# Mutating a nanobody against a halobacterial output domain

The target is a halobacterial output domain-containing protein from Halobacteria.

Target sequence, possibly one domain of the protein: MTERDDSTLAKSTEYGYDGRISPSVAVVLGIAEHEQCDPDILDFTLYEFVDPDALDSLVRGNHRLETNSTEVKVIVDDYDVSVQGDTVVVTDRTH

Starting nanobody, numbered sequentially along the chain: QVQLQESGGGLVQAGGSLRLSCAASGNPYDLRTMGWYRQAPGKEREFVAAINSKGNTSYADSVKGRFTISRDNAKNTVYLQMNSLKPEDTAVYYCASRNGRYWGQGTQVTVSS

Co-folded model of the target and the binder:
Amino acid sequence: MTERDDSTLAKSTEYGYDGRISPSVAVVLGIAEHEQCDPDILDFTLYEFVDPDALDSLVRGNHRLETNSTEVKVIVDDYDVSVQGDTVVVTDRTH
Amino acid sequence: QVQLQESGGGLVQAGGSLRLSCAASGNPYDLRTMGWYRQAPGKEREFVAAINSKGNTSYADSVKGRFTISRDNAKNTVYLQMNSLKPEDTAVYYCASRNGRYWGQGTQVTVSS
């Protein structure tokens, strides 16, 4: 097994963000961190997979309840993405 | 699996130019973002340039304005045009796909003063 034979174990990245950026922006930045690349070279537009305003409302709407317990799971391009509170988790999808 | 084959390296005088090529084959998903990294003796491998499948590019600050990455999707080939070369550009240049998840064998570029 080589160092790059991780196809049987999905690569995962946690990306923490603060309230100065929206959850939808954090998803894009989290994927860029996961891919270790500039966001400008990502091969997708978030809107192709999820309505950014809807995502933001689902995540931020729970802020008023002080629990931040809502977890939103979406498939974006080649990734499984989970957003809960101030954390985005990006995982490679298996093919 | 991904296979990457670099060519075009060599010896060149400072101020000169070289064009690197990388022939790629493999899973299309792994070949959307392509790029170049380099490693000089005794140094860590560093990012040089990347291009996505739509043609958007990103460059290291040290090469901006001197290097241009491009691609020919019909040929699955990525190019690095290197102009105004400096001795500091001396390194093994690696073609990479998916931001360094896959690498070629590398091609040596040597810039003499």
């Amino acid at each position: 097994m080589t160092e790059r034979d991780d196809s049987t174990l999905a690569k995962s990245t946690e990306y923490g963000y603060d309230g100065r950026i929206s959850p939808s922006v954090a998803v894009v930045l989290g994927i860029a961190e996961h891919e270790q690349c500039d966001p400008d070279i990502l091969d997708f537009t978030l809107y192709e997979f999820v309505d950014p305003d809807a995502l933001d409302s689902l995540v931020r709407g729970n802020h008023r309840l002080e629990t931040n317990s809502t977890e939103v799971k979406v498939i974006v391009d080649d990734y499984d993405v989970s957003v809960q509170g101030d954390t985005v988790v990006v995982t490679d999808r298996t093919h | 699996q991904v296979q990457l084959q670099e060519s075009g390296g060599g010896l060149v005088q400072a101020g000169g130019s070289l064009r690197l090529s990388c022939a790629a084959s493999g899973n299309p998903y792994d070949l959307r973002t392509m790029g170049w990294y380099r490693q000089a003796p005794g140094k860590e491998r560093e990012f040089v340039a990347a291009i996505n499948s739509k043609g958007n590019t990103s460059y290291a600050d040290s090469v901006k304005g001197r290097f241009t990455i491009s691609r020919d999707n019909a040929k699955n080939t990525v190019y690095l045009q290197m102009n105004s070369l400096k001795p500091e550009d001396t390194a093994v240049y690696y073609c990479a796909s998916r931001n360094g998840r896959y690498w070629g064998q590398g091609t040596q570029v040597t810039v003499s003063s």

All structures and binding effects described here are computed, with none measured experimentally.

## Round 1: Arg32Ala + Thr57Ala

The binder's Arg32, in CDR1, rests against target Asp43 and forms a salt bridge with Asp77, while Thr57, in CDR2, grazes target Ile41. The variant ranks far worse and is dropped. It has no reliable pose, but losing the salt bridge is a plausible cause.

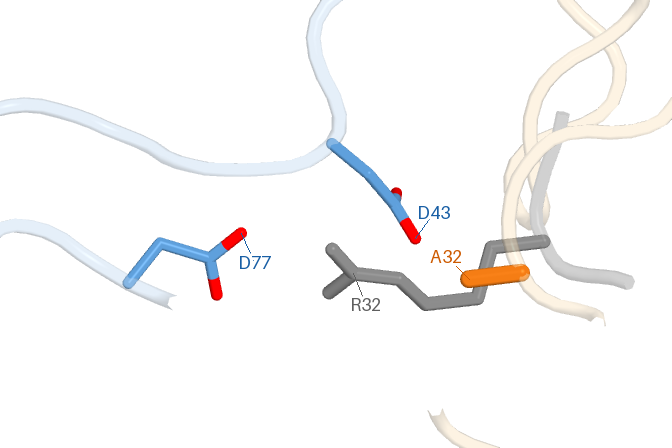
Arg32Ala near target Asp43 and Asp77, with the old side chain gray, the new one orange and target residues blue. Here and below, any dashes link polar atoms that lie close in one sampled model; the description keeps to bonds found in a majority of the models.

## Round 2: Asn52Tyr + Asn99Leu

CDR2's Asn52 hydrogen-bonds to the target backbone at Ile41 and Leu42. CDR3's Asn99 does the same at target Glu35 and touches Cys37. Predicted binding is much weaker. The complex cannot be modelled with confidence; tyrosine may be too bulky, and leucine's side chain cannot hydrogen-bond.

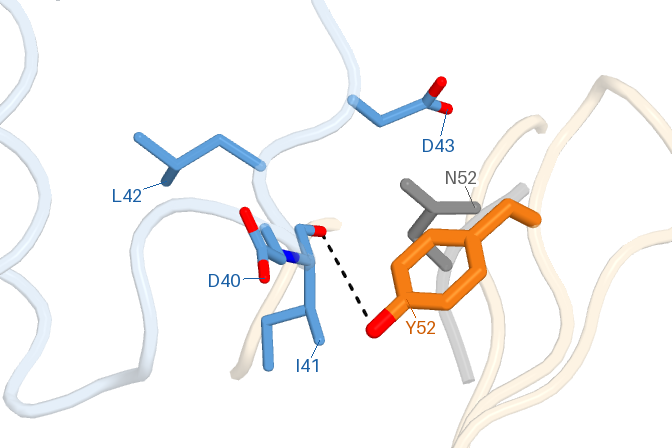
Asn52Tyr beside target Asp40, Ile41, Leu42 and Asp43.

## Round 3: Arg32Thr + Arg101Lys

Binder Arg32 pairs with target Asp77. Arg101, in CDR3, forms salt bridges with target Glu35 and Asp92, close to the positive Arg4 and Lys11. The predicted effect is strongly negative, and no dependable pose emerges. Keeping a positive charge at 101 appears insufficient, at least when 32 loses its own.

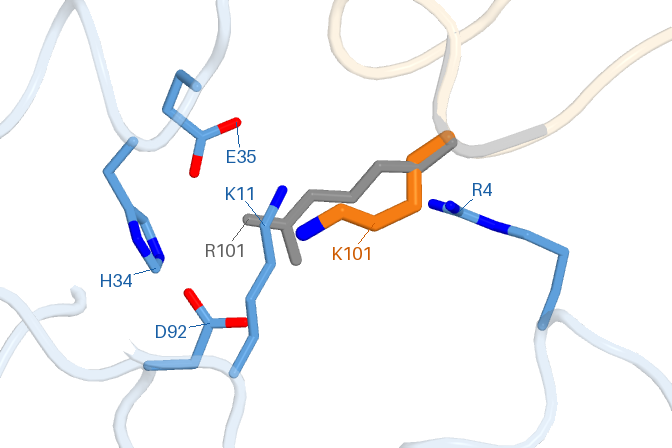
Arg101Lys laid onto the earlier pose, near target Arg4, Lys11, Glu35 and Asp92.

## Round 4: Asn52Ser + Asn99Pro

Both binder asparagines hydrogen-bond to the target backbone, Asn52 at Ile41 and Leu42, and Asn99 at Glu35. The pair of mutations is predicted to impair binding. The new contacts are uncertain, though serine may fall short of the backbone and proline has no hydrogen to donate.

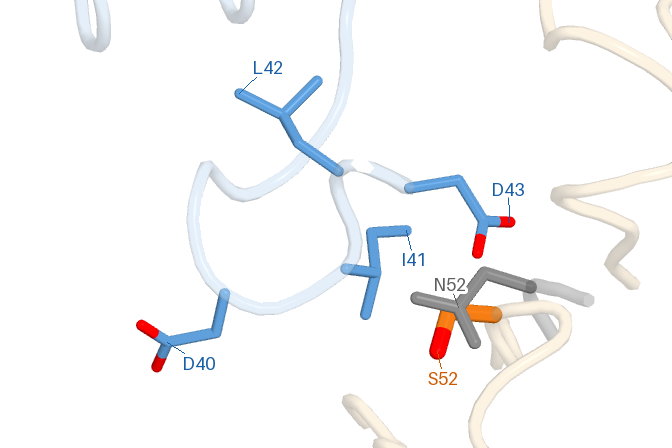
Asn52Ser next to target Ile41, Leu42 and Asp43.

## Round 5: Asn56Pro + Asn99Thr

CDR2's Asn56 only brushes target Asp40 and Ile41, while binder Asn99 contacts target Glu35 and Cys37. This variant ranks worse, and its placement is unresolved. Proline could distort CDR2, or the shorter, branched threonine could miss the backbone bond.

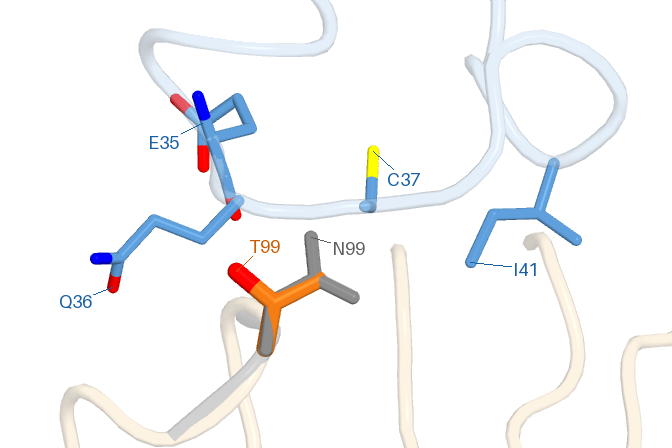
Asn99Thr laid onto the earlier pose, near target Glu35, Gln36 and Cys37.

## Round 6: Arg32Tyr + Gly100Glu

Binder Arg32 meets target Asp43 and Asp77, whereas CDR3's Gly100 has no lasting contact. The mutations are predicted to diminish binding sharply. No trustworthy pose is available, but removing a positive charge and adding a negative one probably suits this acidic surface poorly.

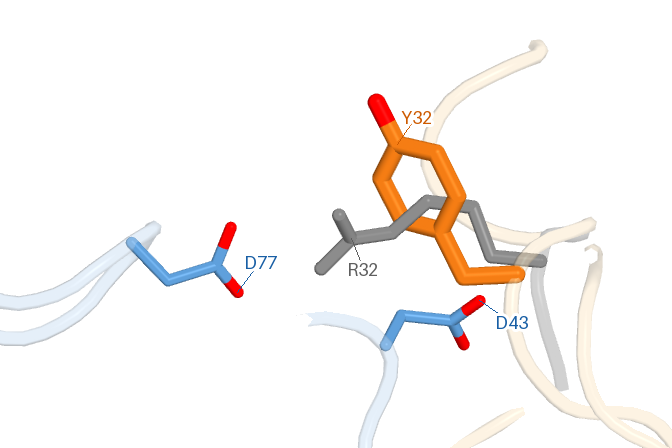
Arg32Tyr laid onto the earlier pose, beside target Asp43 and Asp77.

## Round 7: Arg98His + Arg101Lys

Both CDR3 arginines form salt bridges with target Glu35 and Asp92, and Arg98 also reaches target Asp78. The result ranks far worse, so the starting nanobody remains the working design. The pose is uncertain. Histidine is short and mostly neutral, and lysine lacks arginine's broad hydrogen-bonding head, so either could weaken the charged network.

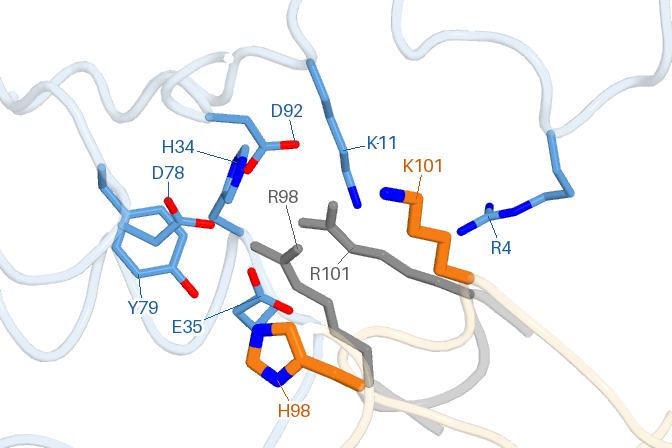
Arg98His + Arg101Lys laid onto the earlier pose, near target Glu35, Asp78 and Asp92.

## Round 8: Asn99His + Gly100Arg

Binder Asn99 bonds to the backbone of target Glu35 and touches Cys37, while Gly100 has no steady partner. The predicted effect is positive, and both mutations enter the working design.

In a shifted pose, His99 lies against target Glu35. Arg100 forms a salt bridge with that glutamate and bonds to the backbone of target His34, despite the nearby positive Lys11. Binder Asn52 moves its backbone bonding to target Asp40. The added charge pairing may help, though neither mutation is tested alone.

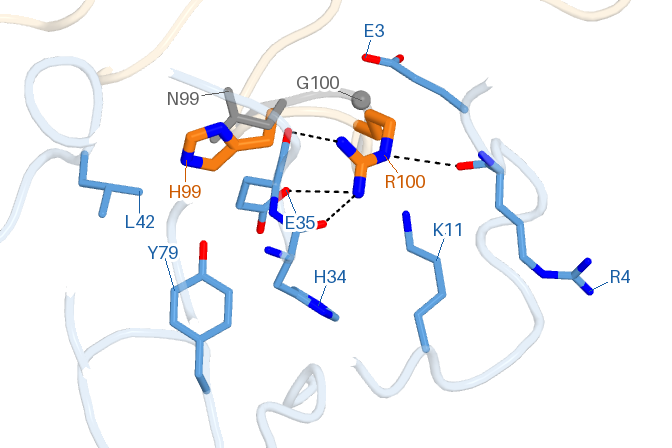
Asn99His + Gly100Arg near target Lys11, His34 and Glu35, with the old binder laid onto the new pose.

## Round 9: Tyr29His + Arg100Gly

CDR1's Tyr29 now hydrogen-bonds to target Asp77, and binder Arg100 engages target His34 and Glu35. Predicted binding is much stronger, making this the working design.

The pose shifts again. His29 touches and hydrogen-bonds to target Asp78, which also gains a salt bridge from binder Arg32, while Gly100 makes no stable contact. A better fit of CDR1 against the aspartates may outweigh the lost arginine contacts.

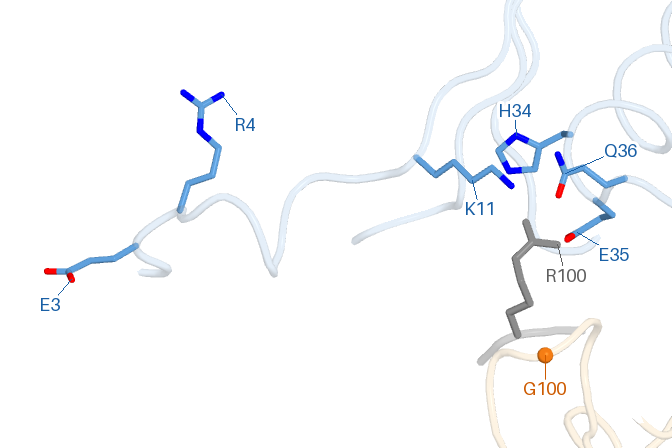
Arg100Gly near target Lys11, His34, Glu35 and Gln36.

## Round 10: Thr33Ile + Gly100Arg

CDR1's Thr33 hydrogen-bonds to target Asp43 and the backbone of Ile41; binder Gly100 has no regular partner. The combination is predicted to boost binding and is carried forward.

Ile33 nestles against target Ile41 and Asp43, and binder Ala50 regains contact with Ile41. This time Arg100 hydrogen-bonds to target Gln36 and the backbone of Glu35. Nonpolar packing around Ile41, the arginine's new bonds, or both could account for the gain.

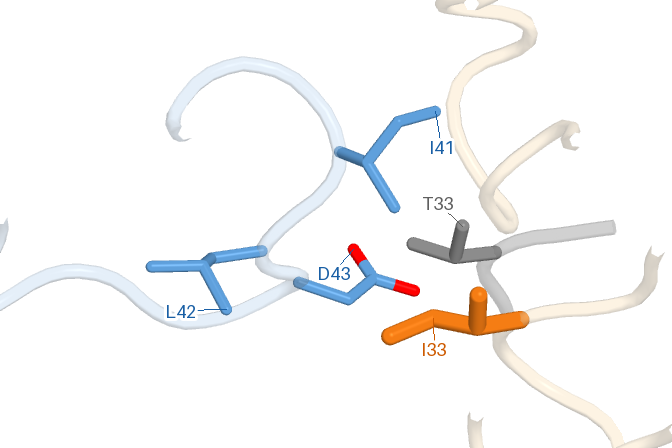
Thr33Ile beside target Ile41, Leu42 and Asp43.

## Round 11: Asn52Tyr + Arg101Asn

In the working design, Asn52 bonds to the target backbone at Asp40 and Ile41, and Arg101 pairs with target Glu35 and Asp92. The predicted effect is strongly negative. With no convincing pose, crowding at 52 and lost charge at 101 are only possible explanations.

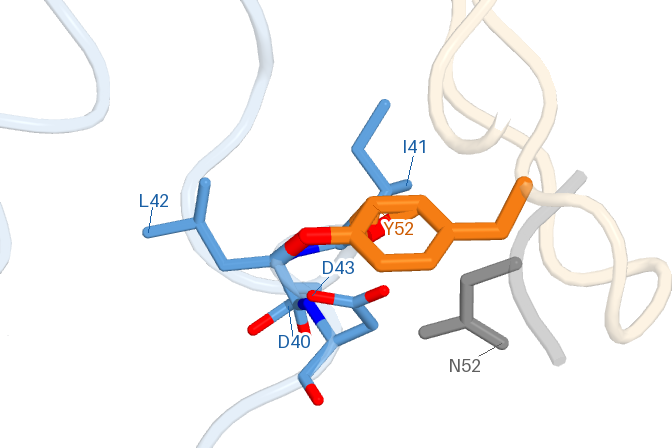
Asn52Tyr near target Asp40, Ile41 and Asp43.

## Round 12: Arg32Ile + Arg101Trp

Binder Arg32 forms salt bridges with target Asp77 and Asp78, as Arg101 does with target Glu35 and Asp92. The variant ranks far worse and cannot be placed reliably. Hydrophobic replacements presumably leave those carboxylates without charged partners.

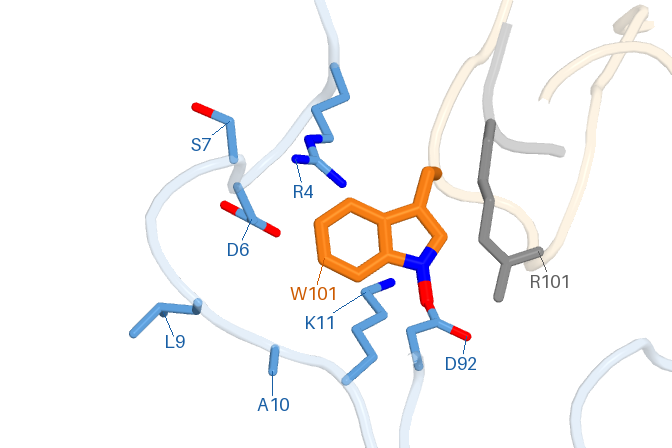
Arg101Trp near target Arg4, Lys11 and Asp92.

## Round 13: Ala50Gly + Arg98Tyr

CDR2's Ala50 sits against target Ile41, and binder Arg98 pairs with target Asp78. These mutations are predicted to impair binding severely.

Gly50 hardly reaches Ile41, Tyr98 hydrogen-bonds to target Tyr79, and CDR2 loses hydrogen bonds to target Asp40 and Asp43. New contacts from binder Ile33 and His99 apparently cannot offset the losses.

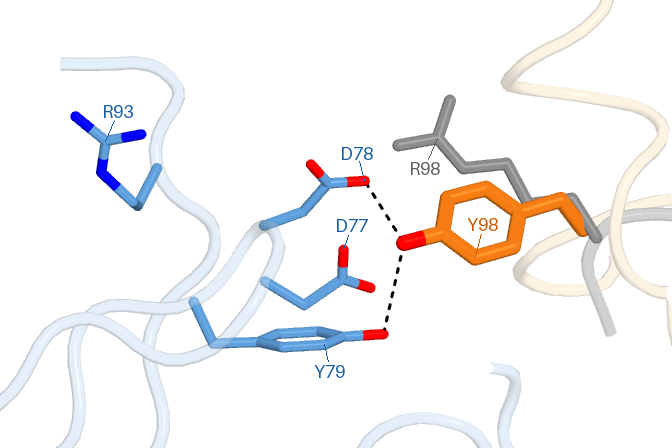
Arg98Tyr near target Asp77, Asp78 and Tyr79.

## Round 14: Asn52Ser + His99Ile

Binder Asn52 holds the target backbone at Asp40 and Ile41, while His99 leans on target Glu35 and Cys37. Predicted binding is far weaker, with the geometry left in doubt. Serine may again lack reach, and branched isoleucine may fit poorly where a flat ring lies.

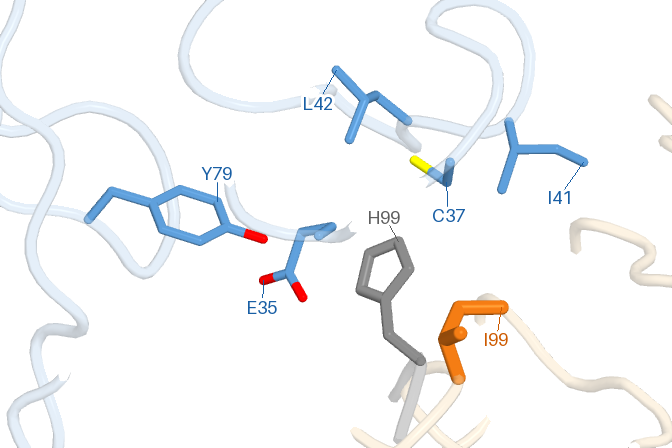
His99Ile laid onto the earlier pose, near target Glu35, Cys37 and Tyr79.

## Round 15: Arg32Asn + Ile33His

In CDR1, Arg32 engages target Asp43, Asp77 and Asp78, and Ile33 covers target Ile41 and Asp43. The double mutant ranks far worse.

Asn32 only skims Asp43 and forms no salt bridges, while His33 retains contact with Ile41. Lost charge pairing is a likely contributor, consistent with the other Arg32 replacements.

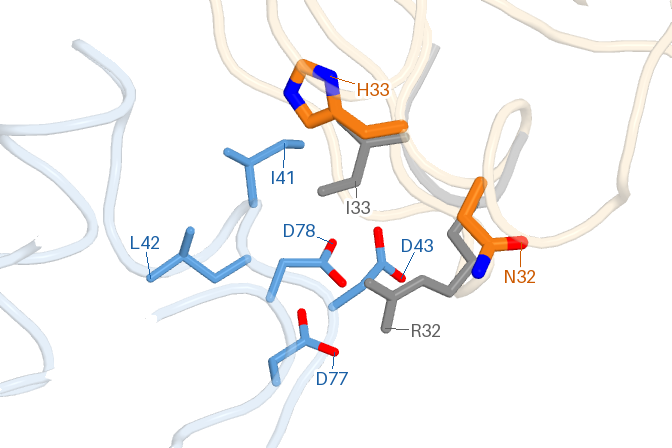
Arg32Asn + Ile33His near target Ile41, Asp43, Asp77 and Asp78.

## Round 16: His29Arg + His99Asn

Binder His29 hydrogen-bonds to target Asp78, and His99 touches target Glu35 and Cys37. The change is predicted to diminish binding greatly.

Arg29 forms a salt bridge with Asp78, and Asn99 bonds to the Glu35 backbone, so the local contacts do not explain the drop. The cost may lie elsewhere, as binder Ile33 loses its packing against target Ile41 and Asp43.

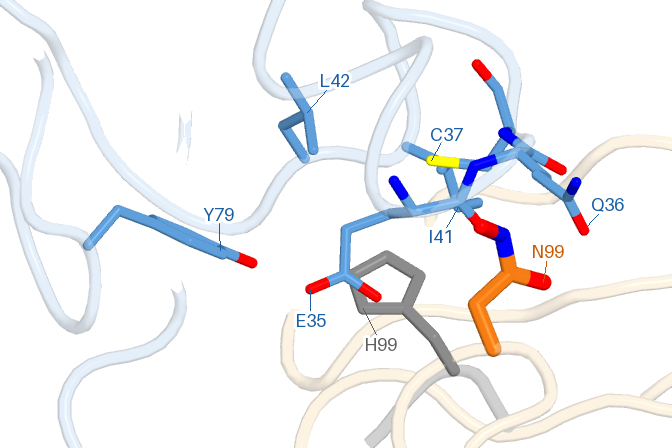
His99Asn beside target Glu35, Gln36 and Cys37.

## Round 17: Ile33Leu + Arg101Thr

Binder Ile33 rests on target Ile41 and Asp43, and Arg101 bridges target Glu35 and Asp92. The predicted effect is large and negative.

Leu33 keeps only Ile41, and Thr101 makes glancing contact with target Lys11 and Asp92. CDR2 also loses its bonds to the target's Asp40 backbone. The missing salt bridges probably matter, although leucine's different shape may contribute.

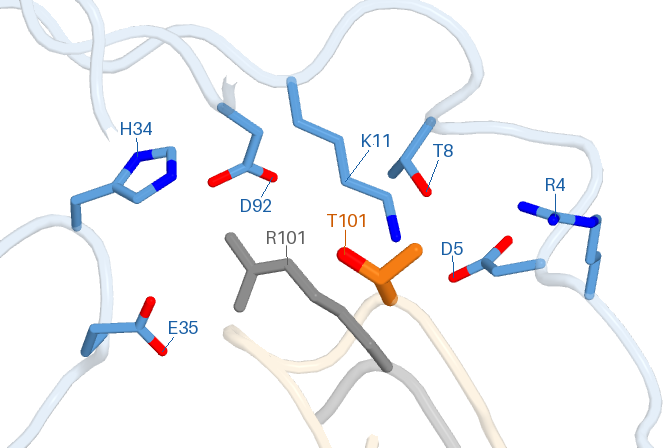
Arg101Thr near target Lys11, Glu35 and Asp92.

## Round 18: Ser58Asp + Arg100Gly

CDR2's Ser58 touches target Ile41, and binder Arg100 bonds to target Gln36 and the Glu35 backbone. The variant ranks far worse and is not kept.

Asp58 barely meets target Asp38 and Ile41, Gly100 has no steady contact, and binder His99 loses target Cys37. Repulsion from Asp38 is plausible. Since Arg100Gly is also part of the large gain in round 9, its role here is unclear.

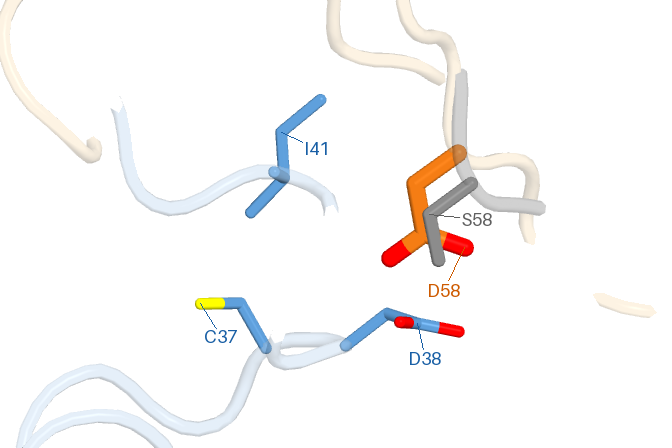
Ser58Asp near target Cys37, Asp38 and Ile41.

## The final design

The best design is that of round 10, carrying Tyr29His + Thr33Ile + Asn99His + Gly100Arg. It ranks far better than the start, and its interface is predicted with confidence.

Final sequence: QVQLQESGGGLVQAGGSLRLSCAASGNPHDLRIMGWYRQAPGKEREFVAAINSKGNTSYADSVKGRFTISRDNAKNTVYLQMNSLKPEDTAVYYCASRHRRYWGQGTQVTVSS

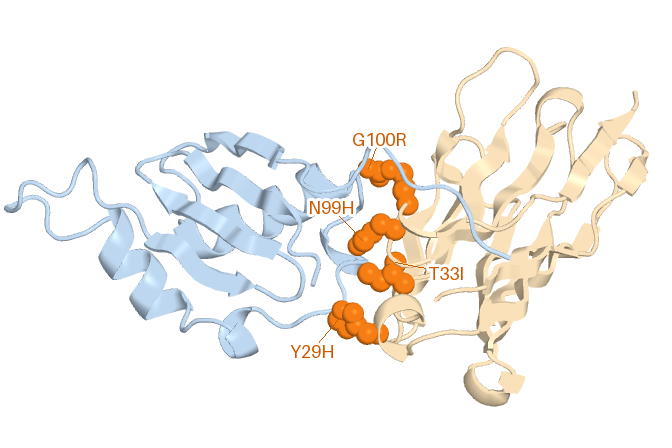
The final complex, with the target pale blue, the binder pale orange and side chains that differ from the start as orange spheres.

## What this target wants from a binder

The predictions favor arginines facing the target's acidic residues: Arg32 at Asp77 and Asp78, Arg98 at Asp78, and Arg101 at Glu35 and Asp92. Every variant replacing any of these ranks far worse, although paired mutations leave individual contributions uncertain.

Along target Asp40 to Asp43, they favor compact hydrogen-bonding side chains at binder Asn52, Ser53 and Asn56, with nonpolar Ile33 and small Ala50 and Ser58 around target Ile41. Histidine rings appear to suit binder position 29, against target Asp78, and position 99, against target Glu35 and Cys37. Binder Arg100 adds hydrogen bonds, but its value seems to depend on the pose.

The predictions disfavor shortening or neutralizing the arginines at 32, 98 and 101, resizing Asn52, adding acidic residues at 58 or 100, and placing proline at 56 or 99. Extra positive charge is no guarantee either: the variant with Arg29 gains a salt bridge and still ranks far worse.